# Mutating a minibinder against a four-helix bundle

The target is a four-helix bundle protein, or possibly one domain of it. Its site is a mostly helical surface where aromatic and aliphatic side chains lie among charged ones. The binder is a 65-residue miniprotein that presents its second and third helices to this surface.

Target sequence: MKSFRDLNIWKNAIKLVKLIYEITQTFPNSEIYGLTSQIRRAAVSVPSNIAEGHIRRHTAEFKQFLFIALGSLAELETQITISNELGYVNKDSKETVIQTIVVLSKQIRSLISKLTPNPQPLTPKI

Starting binder: SSDEELYRALREAMEQVRRSPDEDAMLEALLKLILAILENDNNDETAIEVFAEFTRFVRAFRRRR

A model of the two together, with the target as the first chain:
Amino acid sequence: MKSFRDLNIWKNAIKLVKLIYEITQTFPNSEIYGLTSQIRRAAVSVPSNIAEGHIRRHTAEFKQFLFIALGSLAELETQITISNELGYVNKDSKETVIQTIVVLSKQIRSLISKLTPNPQPLTPKI
Amino acid sequence: SSDEELYRALREAMEQVRRSPDEDAMLEALLKLILAILENDNNDETAIEVFAEFTRFVRAFRRRR
Repeated sequence: MKSFRDLNIWKNAIKLVKLIYEITQTFPNSEIYGLTSQIRRAAVSVPSNIAEGHIRRHTAEFKQFLFIALGSLAELETQITISNELGYVNKDSKETVIQTIVVLSKQIRSLISKLTPNPQPLTPKI
Repeated sequence: SSDEELYRALREAMEQVRRSPDEDAMLEALLKLILAILENDNNDETAIEVFAEFTRFVRAFRRRR
């Protein structure tokens, strides 16, 4: 479904990627191929899957991409929590990321819910 | 127009990946595209389509087509 909602969720995911890149720029060089790379990949996966699902014709494919995006958000939450425990991310930055993840996750789950009860044979309205 | 700016950003991102096809270059190209999307007029439909085209390009590039 191409809707205003898909685009708003996607734009919020794009802003999360920017936030993650900014936060991880100060991570130690020893993490370049470890935690820094892993966090950035998880963050990028979120808007990538939303966009991929957005352009698909079938509701089942769209939902599959949205579930993958939820998995990436869960992975990112774990990774930012670990980063805070290692001293790479301060408490305020961690909480900002967690809050963004929670909001995005709720939005994506709400979108999945609307897609689930609706697929009926079409009656063209246009 | 902002559509033309977004498609130019897409072409530049794809060229950057072609020049340096490692994972860091792909992530850097994606970041530049994201910044271009955030800086341009909000034609959100064009932006999401441009972004999706880049992600498909990277996926195909990784598979050697």

Every structure here, and every gain, loss or tie, is computed rather than measured. Each design is made from, and compared with, the best so far, called the working design. Mutated residues are the binder's, and the residues they touch are the target's.

## The two binding helices

What happens when aspartate 24 goes to asparagine, glutamate 45 to histidine and alanine 47 to isoleucine? Asp24 grazes Tyr33, Glu45 hydrogen-bonds to His54, and Ala47 rests on Trp10.

Prediction: The design ranks worse. Asn24 packs on Tyr33 and hydrogen-bonds to Ser37, Ile47 stays on Trp10, and His45 finds no steady partner. The lost His54 bond may matter, but the three effects cannot be separated.

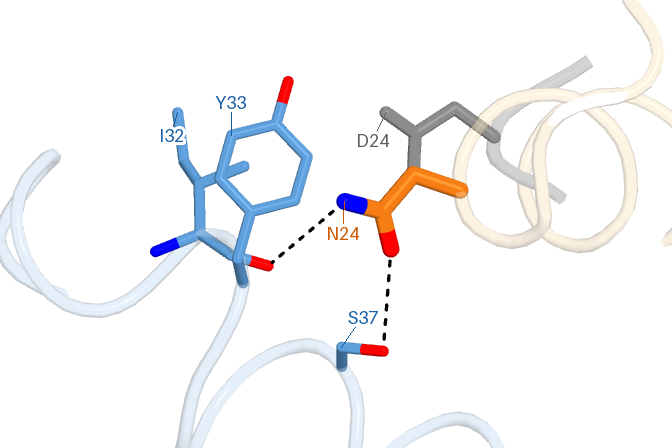
Aspartate 24 to asparagine near Tyr33 and Ser37, with the old side chain gray, the new one orange and target residues blue. Each close-up shows one of several predicted models, with close polar atoms joined by dashes; the description keeps to bonds found in a majority of the models.

What does phenylalanine 51 to serine do? The ring lies against Trp10, Ile14, Pro47 and Ser48.

Prediction: It ranks far worse, and no reliable pose emerges. A small polar side chain probably leaves this largely hydrophobic patch unfilled.

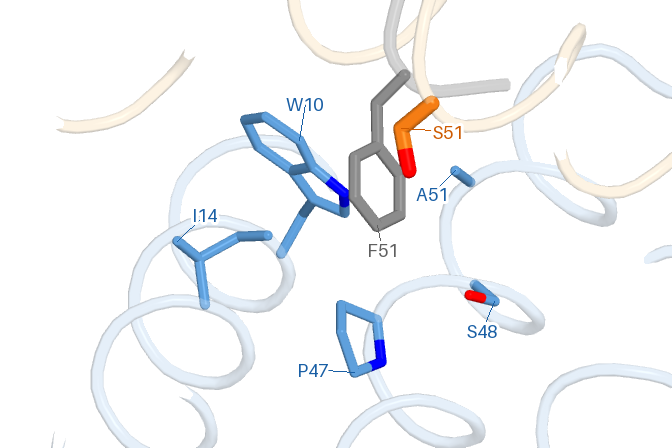
Phenylalanine 51 to serine, with the target's Trp10, Ile14 and Pro47.

How does isoleucine 48 to phenylalanine fare? Ile48 touches Leu7, Trp10, Ala51 and His54.

Prediction: The mutation is predicted to be helpful and enters the working design. Phe48 keeps the same partners, perhaps covering them more fully. The binder's Glu45 loses its hydrogen bond, while its Asp24 gains a salt bridge to Arg41 and its Leu27 packs on Arg41 and Val44.

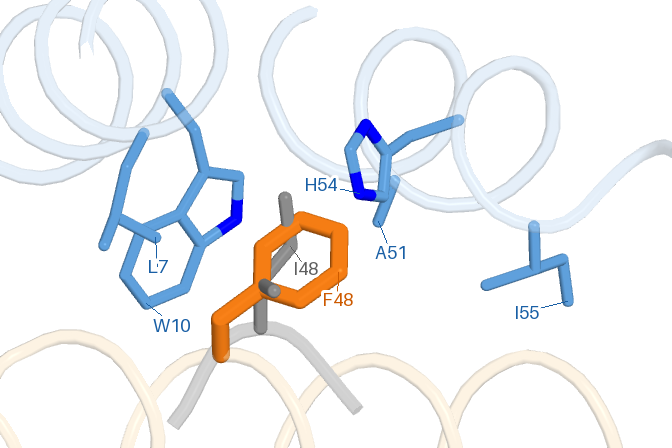
Isoleucine 48 to phenylalanine, with the target's Leu7, Trp10 and His54.

What about serine 1 to aspartate, leucine 31 to glutamate and phenylalanine 48 to isoleucine? Ser1 has no steady contact, Leu31 meets Tyr21, and Phe48 covers Leu7, Trp10, Ala51 and His54.

Prediction: Together they are predicted to be very harmful. Asp1 stays free and the other two keep their partners, but the binder's Asp24 and Leu27 lose their recent gains. Undoing Phe48 probably costs something, and a charge against Tyr21 may add to it.

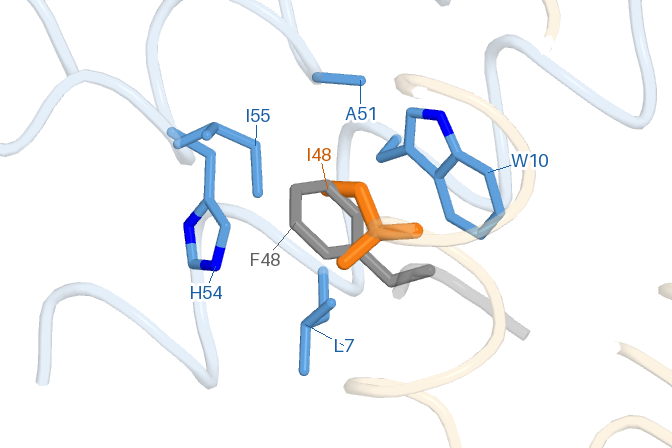
Phenylalanine 48 to isoleucine, with the target's Leu7, Trp10 and His54.

What follows from phenylalanine 51 to isoleucine? The ring now touches Ala51 as well as Trp10, Ile14, Pro47 and Ser48.

Prediction: The design ranks far worse. Ile51 reaches only Trp10, suggesting that this position needs the ring's breadth as well as its hydrophobicity.

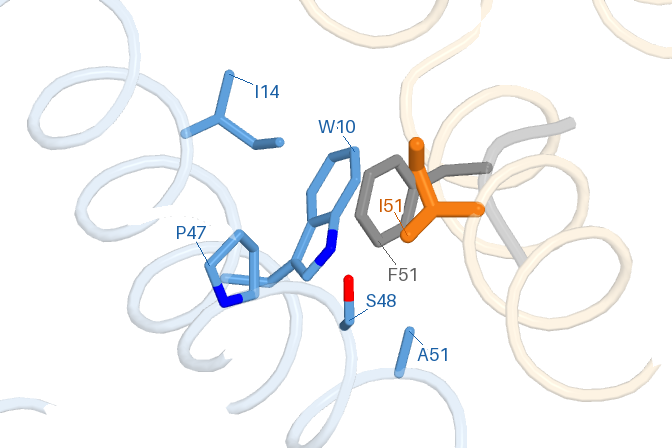
Phenylalanine 51 to isoleucine, with the target's Trp10, Pro47 and Ser48.

## The loop and the charged edges

What is the effect of aspartate 41 to glycine? This loop residue has no lasting contact with the target.

Prediction: The mutation is predicted to be harmless, but is not kept. Gly41 also touches nothing steadily, which likely explains the tie.

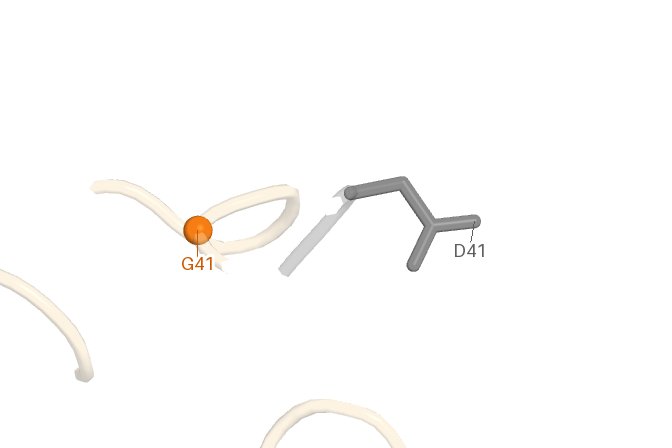
Aspartate 41 to glycine, with the old binder laid onto the new pose and no target residue close enough to draw.

How do leucine 31 to threonine, leucine 38 to tryptophan and aspartate 44 to phenylalanine fare together? Leu31 meets Tyr21, Leu38 lies on Ile14 and Lys18, and Asp44 touches Leu7 and forms a salt bridge with Lys11.

Prediction: They are predicted to diminish binding greatly. Thr31 adds a hydrogen bond to Tyr21, Trp38 keeps the same neighbours, and Phe44 packs on Leu7, Trp10 and Lys11. The missing salt bridge or the added bulk could be responsible.

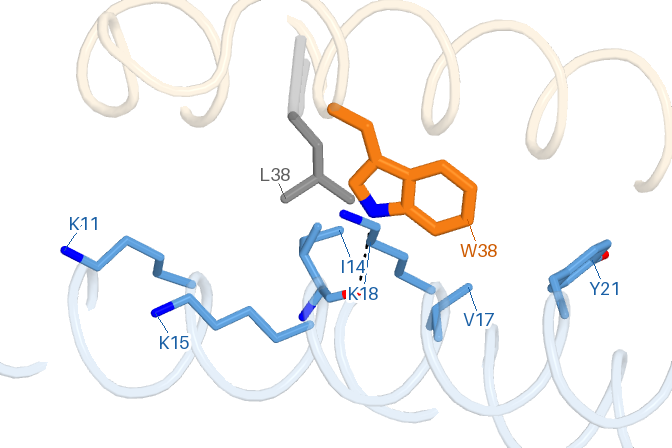
Leucine 38 to tryptophan, with the target's Ile14, Lys15 and Lys18.

What does glutamate 23 to tryptophan do? Glu23 holds Arg41 through a salt bridge and a backbone hydrogen bond.

Prediction: It ranks worse. Trp23 merely packs on Arg41, and the binder's Leu27 leaves Arg40. A bulky neutral ring seems to suit this positive edge less than an acid does.

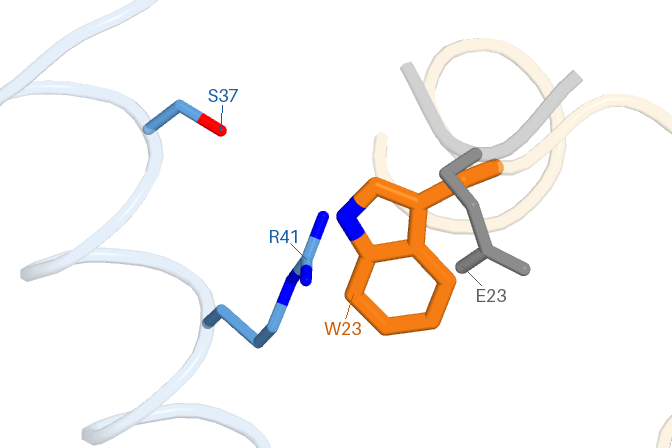
Glutamate 23 to tryptophan, with the target's Ser37 and Arg41.

## Around the target's Trp10 and Ser48

What comes of alanine 47 to valine, phenylalanine 51 to tryptophan and alanine 52 to isoleucine? Ala47 touches Trp10, Phe51 spans the patch from Trp10 to Ala51, and Ala52 brushes Ala51 and Ile55.

Prediction: The design ranks far worse, and its pose shifts. Val47 stays on Trp10 and Ile52 packs on Ala51 and Ile55, but Trp51 lacks the Ser48 and Ala51 contacts. Three enlargements together may crowd the helix out of position.

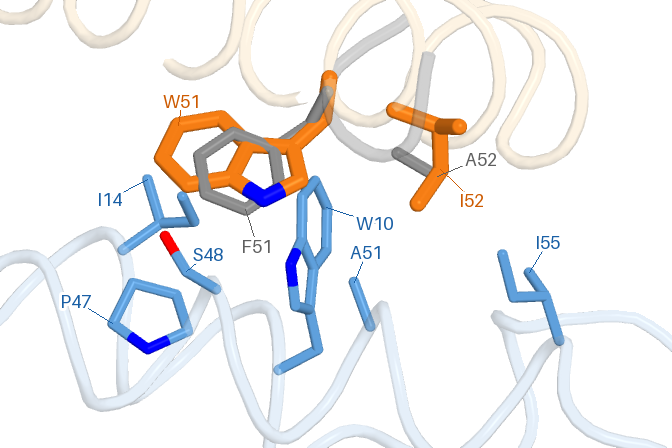
Phenylalanine 51 to tryptophan and alanine 52 to isoleucine, with the target's Trp10, Pro47 and Ile55.

What does phenylalanine 51 to serine do with Phe48 in place? Phe51 still covers Trp10, Ile14, Pro47, Ser48 and Ala51.

Prediction: It is again predicted to be very harmful, with no dependable pose. The ring at 48 apparently cannot compensate.

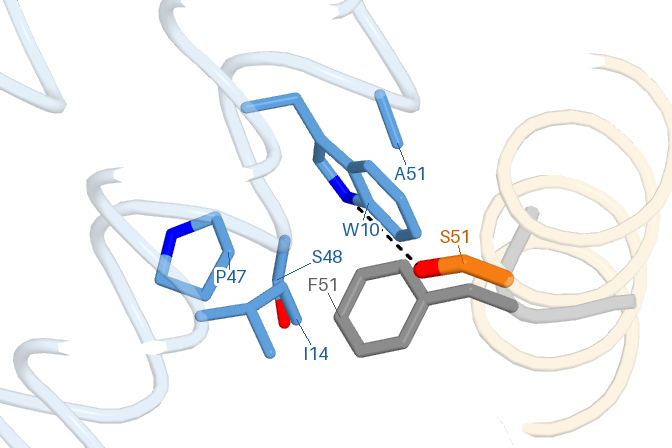
Phenylalanine 51 to serine, with the target's Trp10, Ser48 and Ala51.

How about alanine 47 to glutamate? Its methyl group rests on Trp10.

Prediction: The design ranks far worse and takes a different pose. Glu47 leaves Trp10, packing on Leu7 and forming a salt bridge with Lys11. The charge probably fits poorly against the indole ring, and the new ion pair does not make up for it.

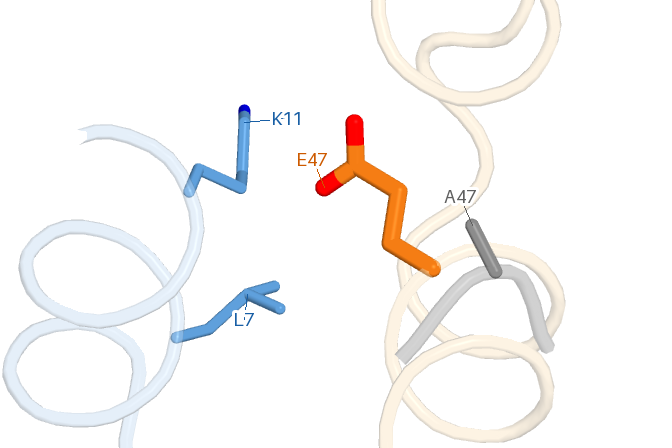
Alanine 47 to glutamate near the target's Leu7 and Lys11, with the old binder laid onto the new pose.

What happens with leucine 27 to alanine, isoleucine 34 to tyrosine and aspartate 44 to lysine? Leu27 lies on Arg40, Arg41 and Val44, Ile34 on Ile14 and Val17, and Asp44 touches Leu7 and pairs with Lys11.

Prediction: The set is predicted to diminish binding sharply, leaving no trustworthy pose. Lost packing at 27, crowding at 34 and repulsion from Lys11 are all plausible causes.

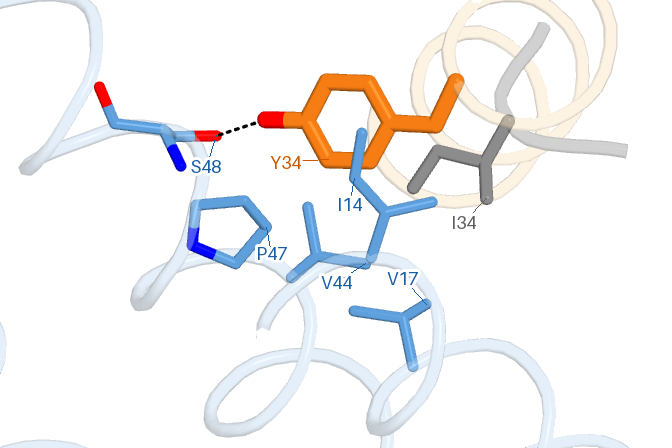
Isoleucine 34 to tyrosine, with the target's Ile14, Val17 and Val44.

And alanine 47 to methionine? Ala47 touches only Trp10.

Prediction: The design ranks about level and is set aside. Met47 stays on Trp10, though the binder's Ile37 loses that contact. A flexible nonpolar chain seems to fit here without adding anything.

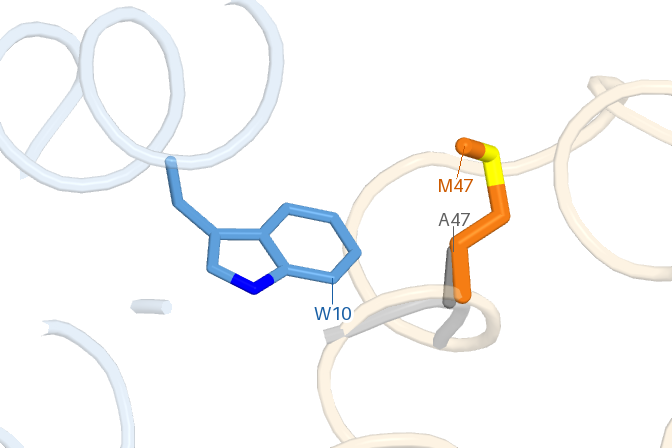
Alanine 47 to methionine, with the target's Trp10.

What does threonine 55 to valine change? Thr55 sits against Ser48.

Prediction: It is predicted to be harmless, and the working design stands. The similarly shaped Val55 packs on Glu52 instead, so the hydroxyl appears dispensable.

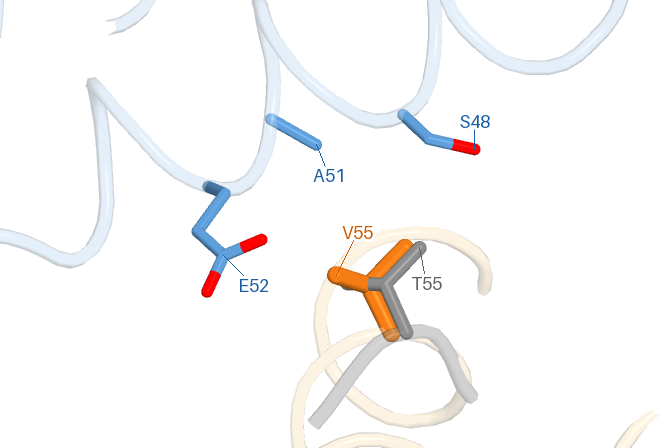
Threonine 55 to valine, with the target's Ser48 and Glu52.

## Across the site, from Tyr21 to His54

How does leucine 31 to isoleucine fare? Leu31 packs against Tyr21.

Prediction: It is predicted to boost binding and joins the working design. Ile31 touches both Tyr21 and Arg40, probably because its branching fits better. The binder's Leu35 and Leu38 gain contacts with Lys18 and Lys15 respectively, although its Glu23 loses the Arg41 salt bridge.

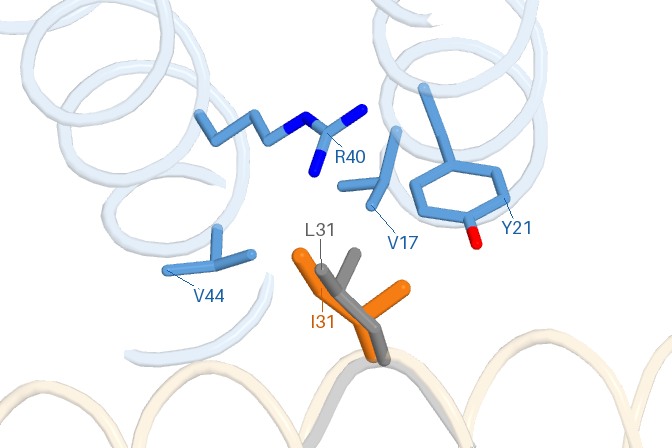
Leucine 31 to isoleucine, with the target's Tyr21 and Arg40.

What about phenylalanine 51 to aspartate? The ring contacts Trp10, Ile14, Pro47, Ser48 and Ala51.

Prediction: The design ranks far worse, with no credible pose. Aspartate removes the ring and would have to bury a charge on a mostly nonpolar surface.

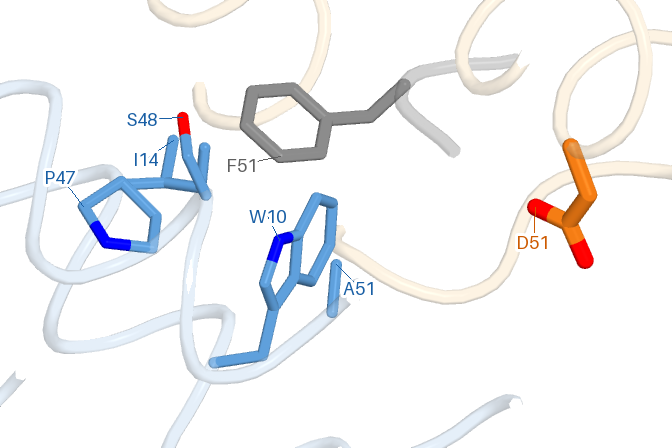
Phenylalanine 51 to aspartate near the target's Trp10 and Pro47, with the variant laid onto the earlier design's pose.

What does isoleucine 31 to valine do? Ile31 spans Tyr21 and Arg40.

Prediction: It is predicted to be harmful. Val31 retains only Tyr21, and the binder's Leu27 also loses Arg40. Valine branches like isoleucine but seems too short.

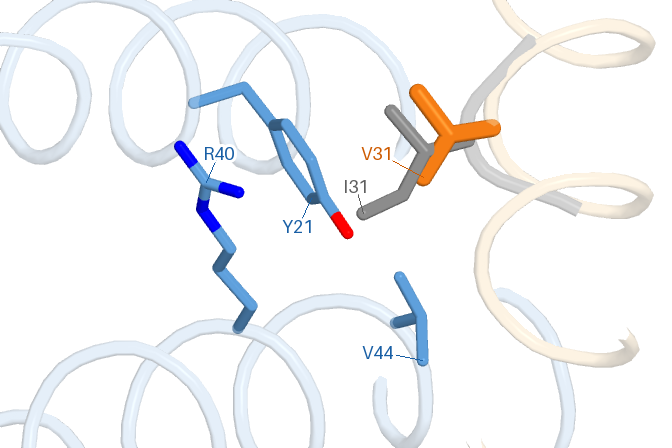
Isoleucine 31 to valine, with the target's Tyr21 and Arg40.

What follows from glutamate 23 to aspartate? Glu23 now only skims Arg41.

Prediction: The ranking is essentially unchanged, and the mutation is dropped. Asp23 makes a backbone hydrogen bond to Arg41, so either acid appears to serve.

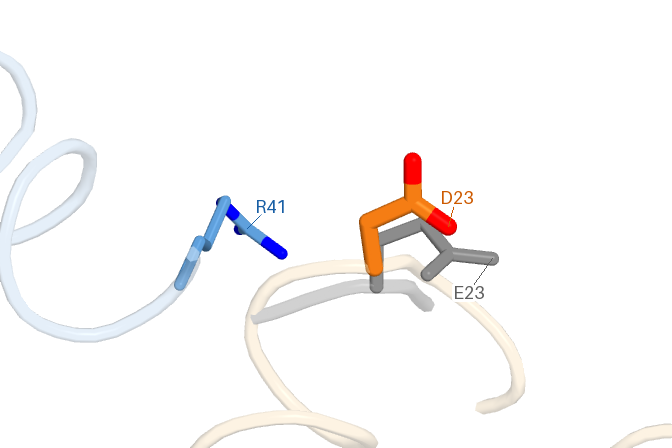
Glutamate 23 to aspartate, with the target's Arg41.

How do phenylalanine 48 to methionine, threonine 55 to valine and arginine 65 to glutamine fare? Phe48 covers Leu7, Trp10, Ala51, His54 and Ile55, Thr55 grazes Ser48 and Glu52, and Arg65 has no steady partner.

Prediction: The design ranks better, and all three are kept. Met48 gives up Ile55 but adds Asp6 and Ile50, Val55 packs on Ser48, and Gln65 stays free. The binder's Glu23 regains its salt bridge, while its Phe51 loses Ile14. Methionine's flexible reach may help, though no design tests it alone.

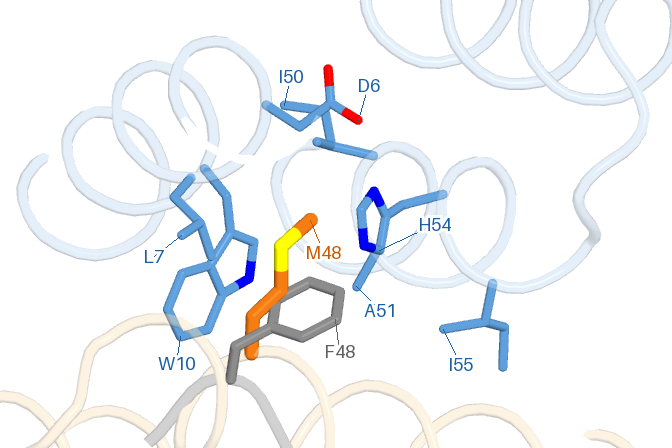
Phenylalanine 48 to methionine, with the target's Asp6, Trp10, Ile50 and His54.

## What the target wants

This last design, carrying Ile31, Met48, Val55 and Gln65, is the best overall. It ranks far better than the start, with a confidently predicted interface.

Final binder: SSDEELYRALREAMEQVRRSPDEDAMLEALIKLILAILENDNNDETAMEVFAEFVRFVRAFRRRQ

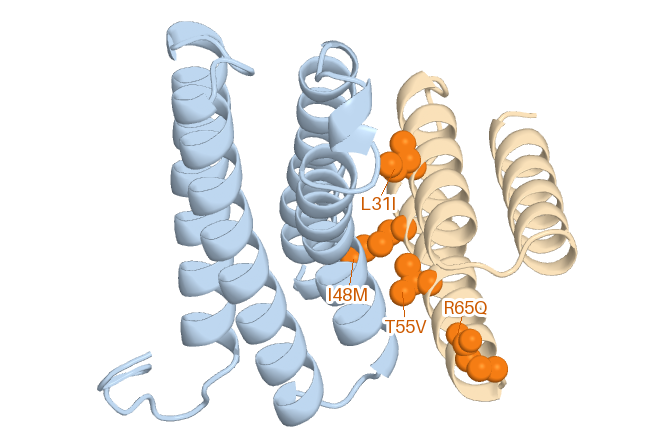
The final complex, with the target pale blue, the binder pale orange and side chains that differ from the start as orange spheres.

The predictions favor a nonpolar core around the target's Trp10. Binder position 51 wants phenylalanine, position 48 a long or broad hydrophobic side chain, and position 47 an uncharged one such as alanine or methionine. Position 31 does best with isoleucine, reaching the target's Tyr21 and Arg40. The binder's Leu27, Ile34 and Leu38 extend the packing, though none is tested alone.

At the edges, the favored design sets acids against the target's positive charges, with positions 23 and 24 facing Arg41 and position 44 facing Lys11. The binder's Arg59 pairs with the target's Glu52, and positions 41 and 55 tolerate the changes tried.

The predictions argue against shrinking position 51, charging 47 or 51, shortening 31, or putting a bulky ring at 23. A new salt bridge or hydrogen bond does not by itself make a design rank better.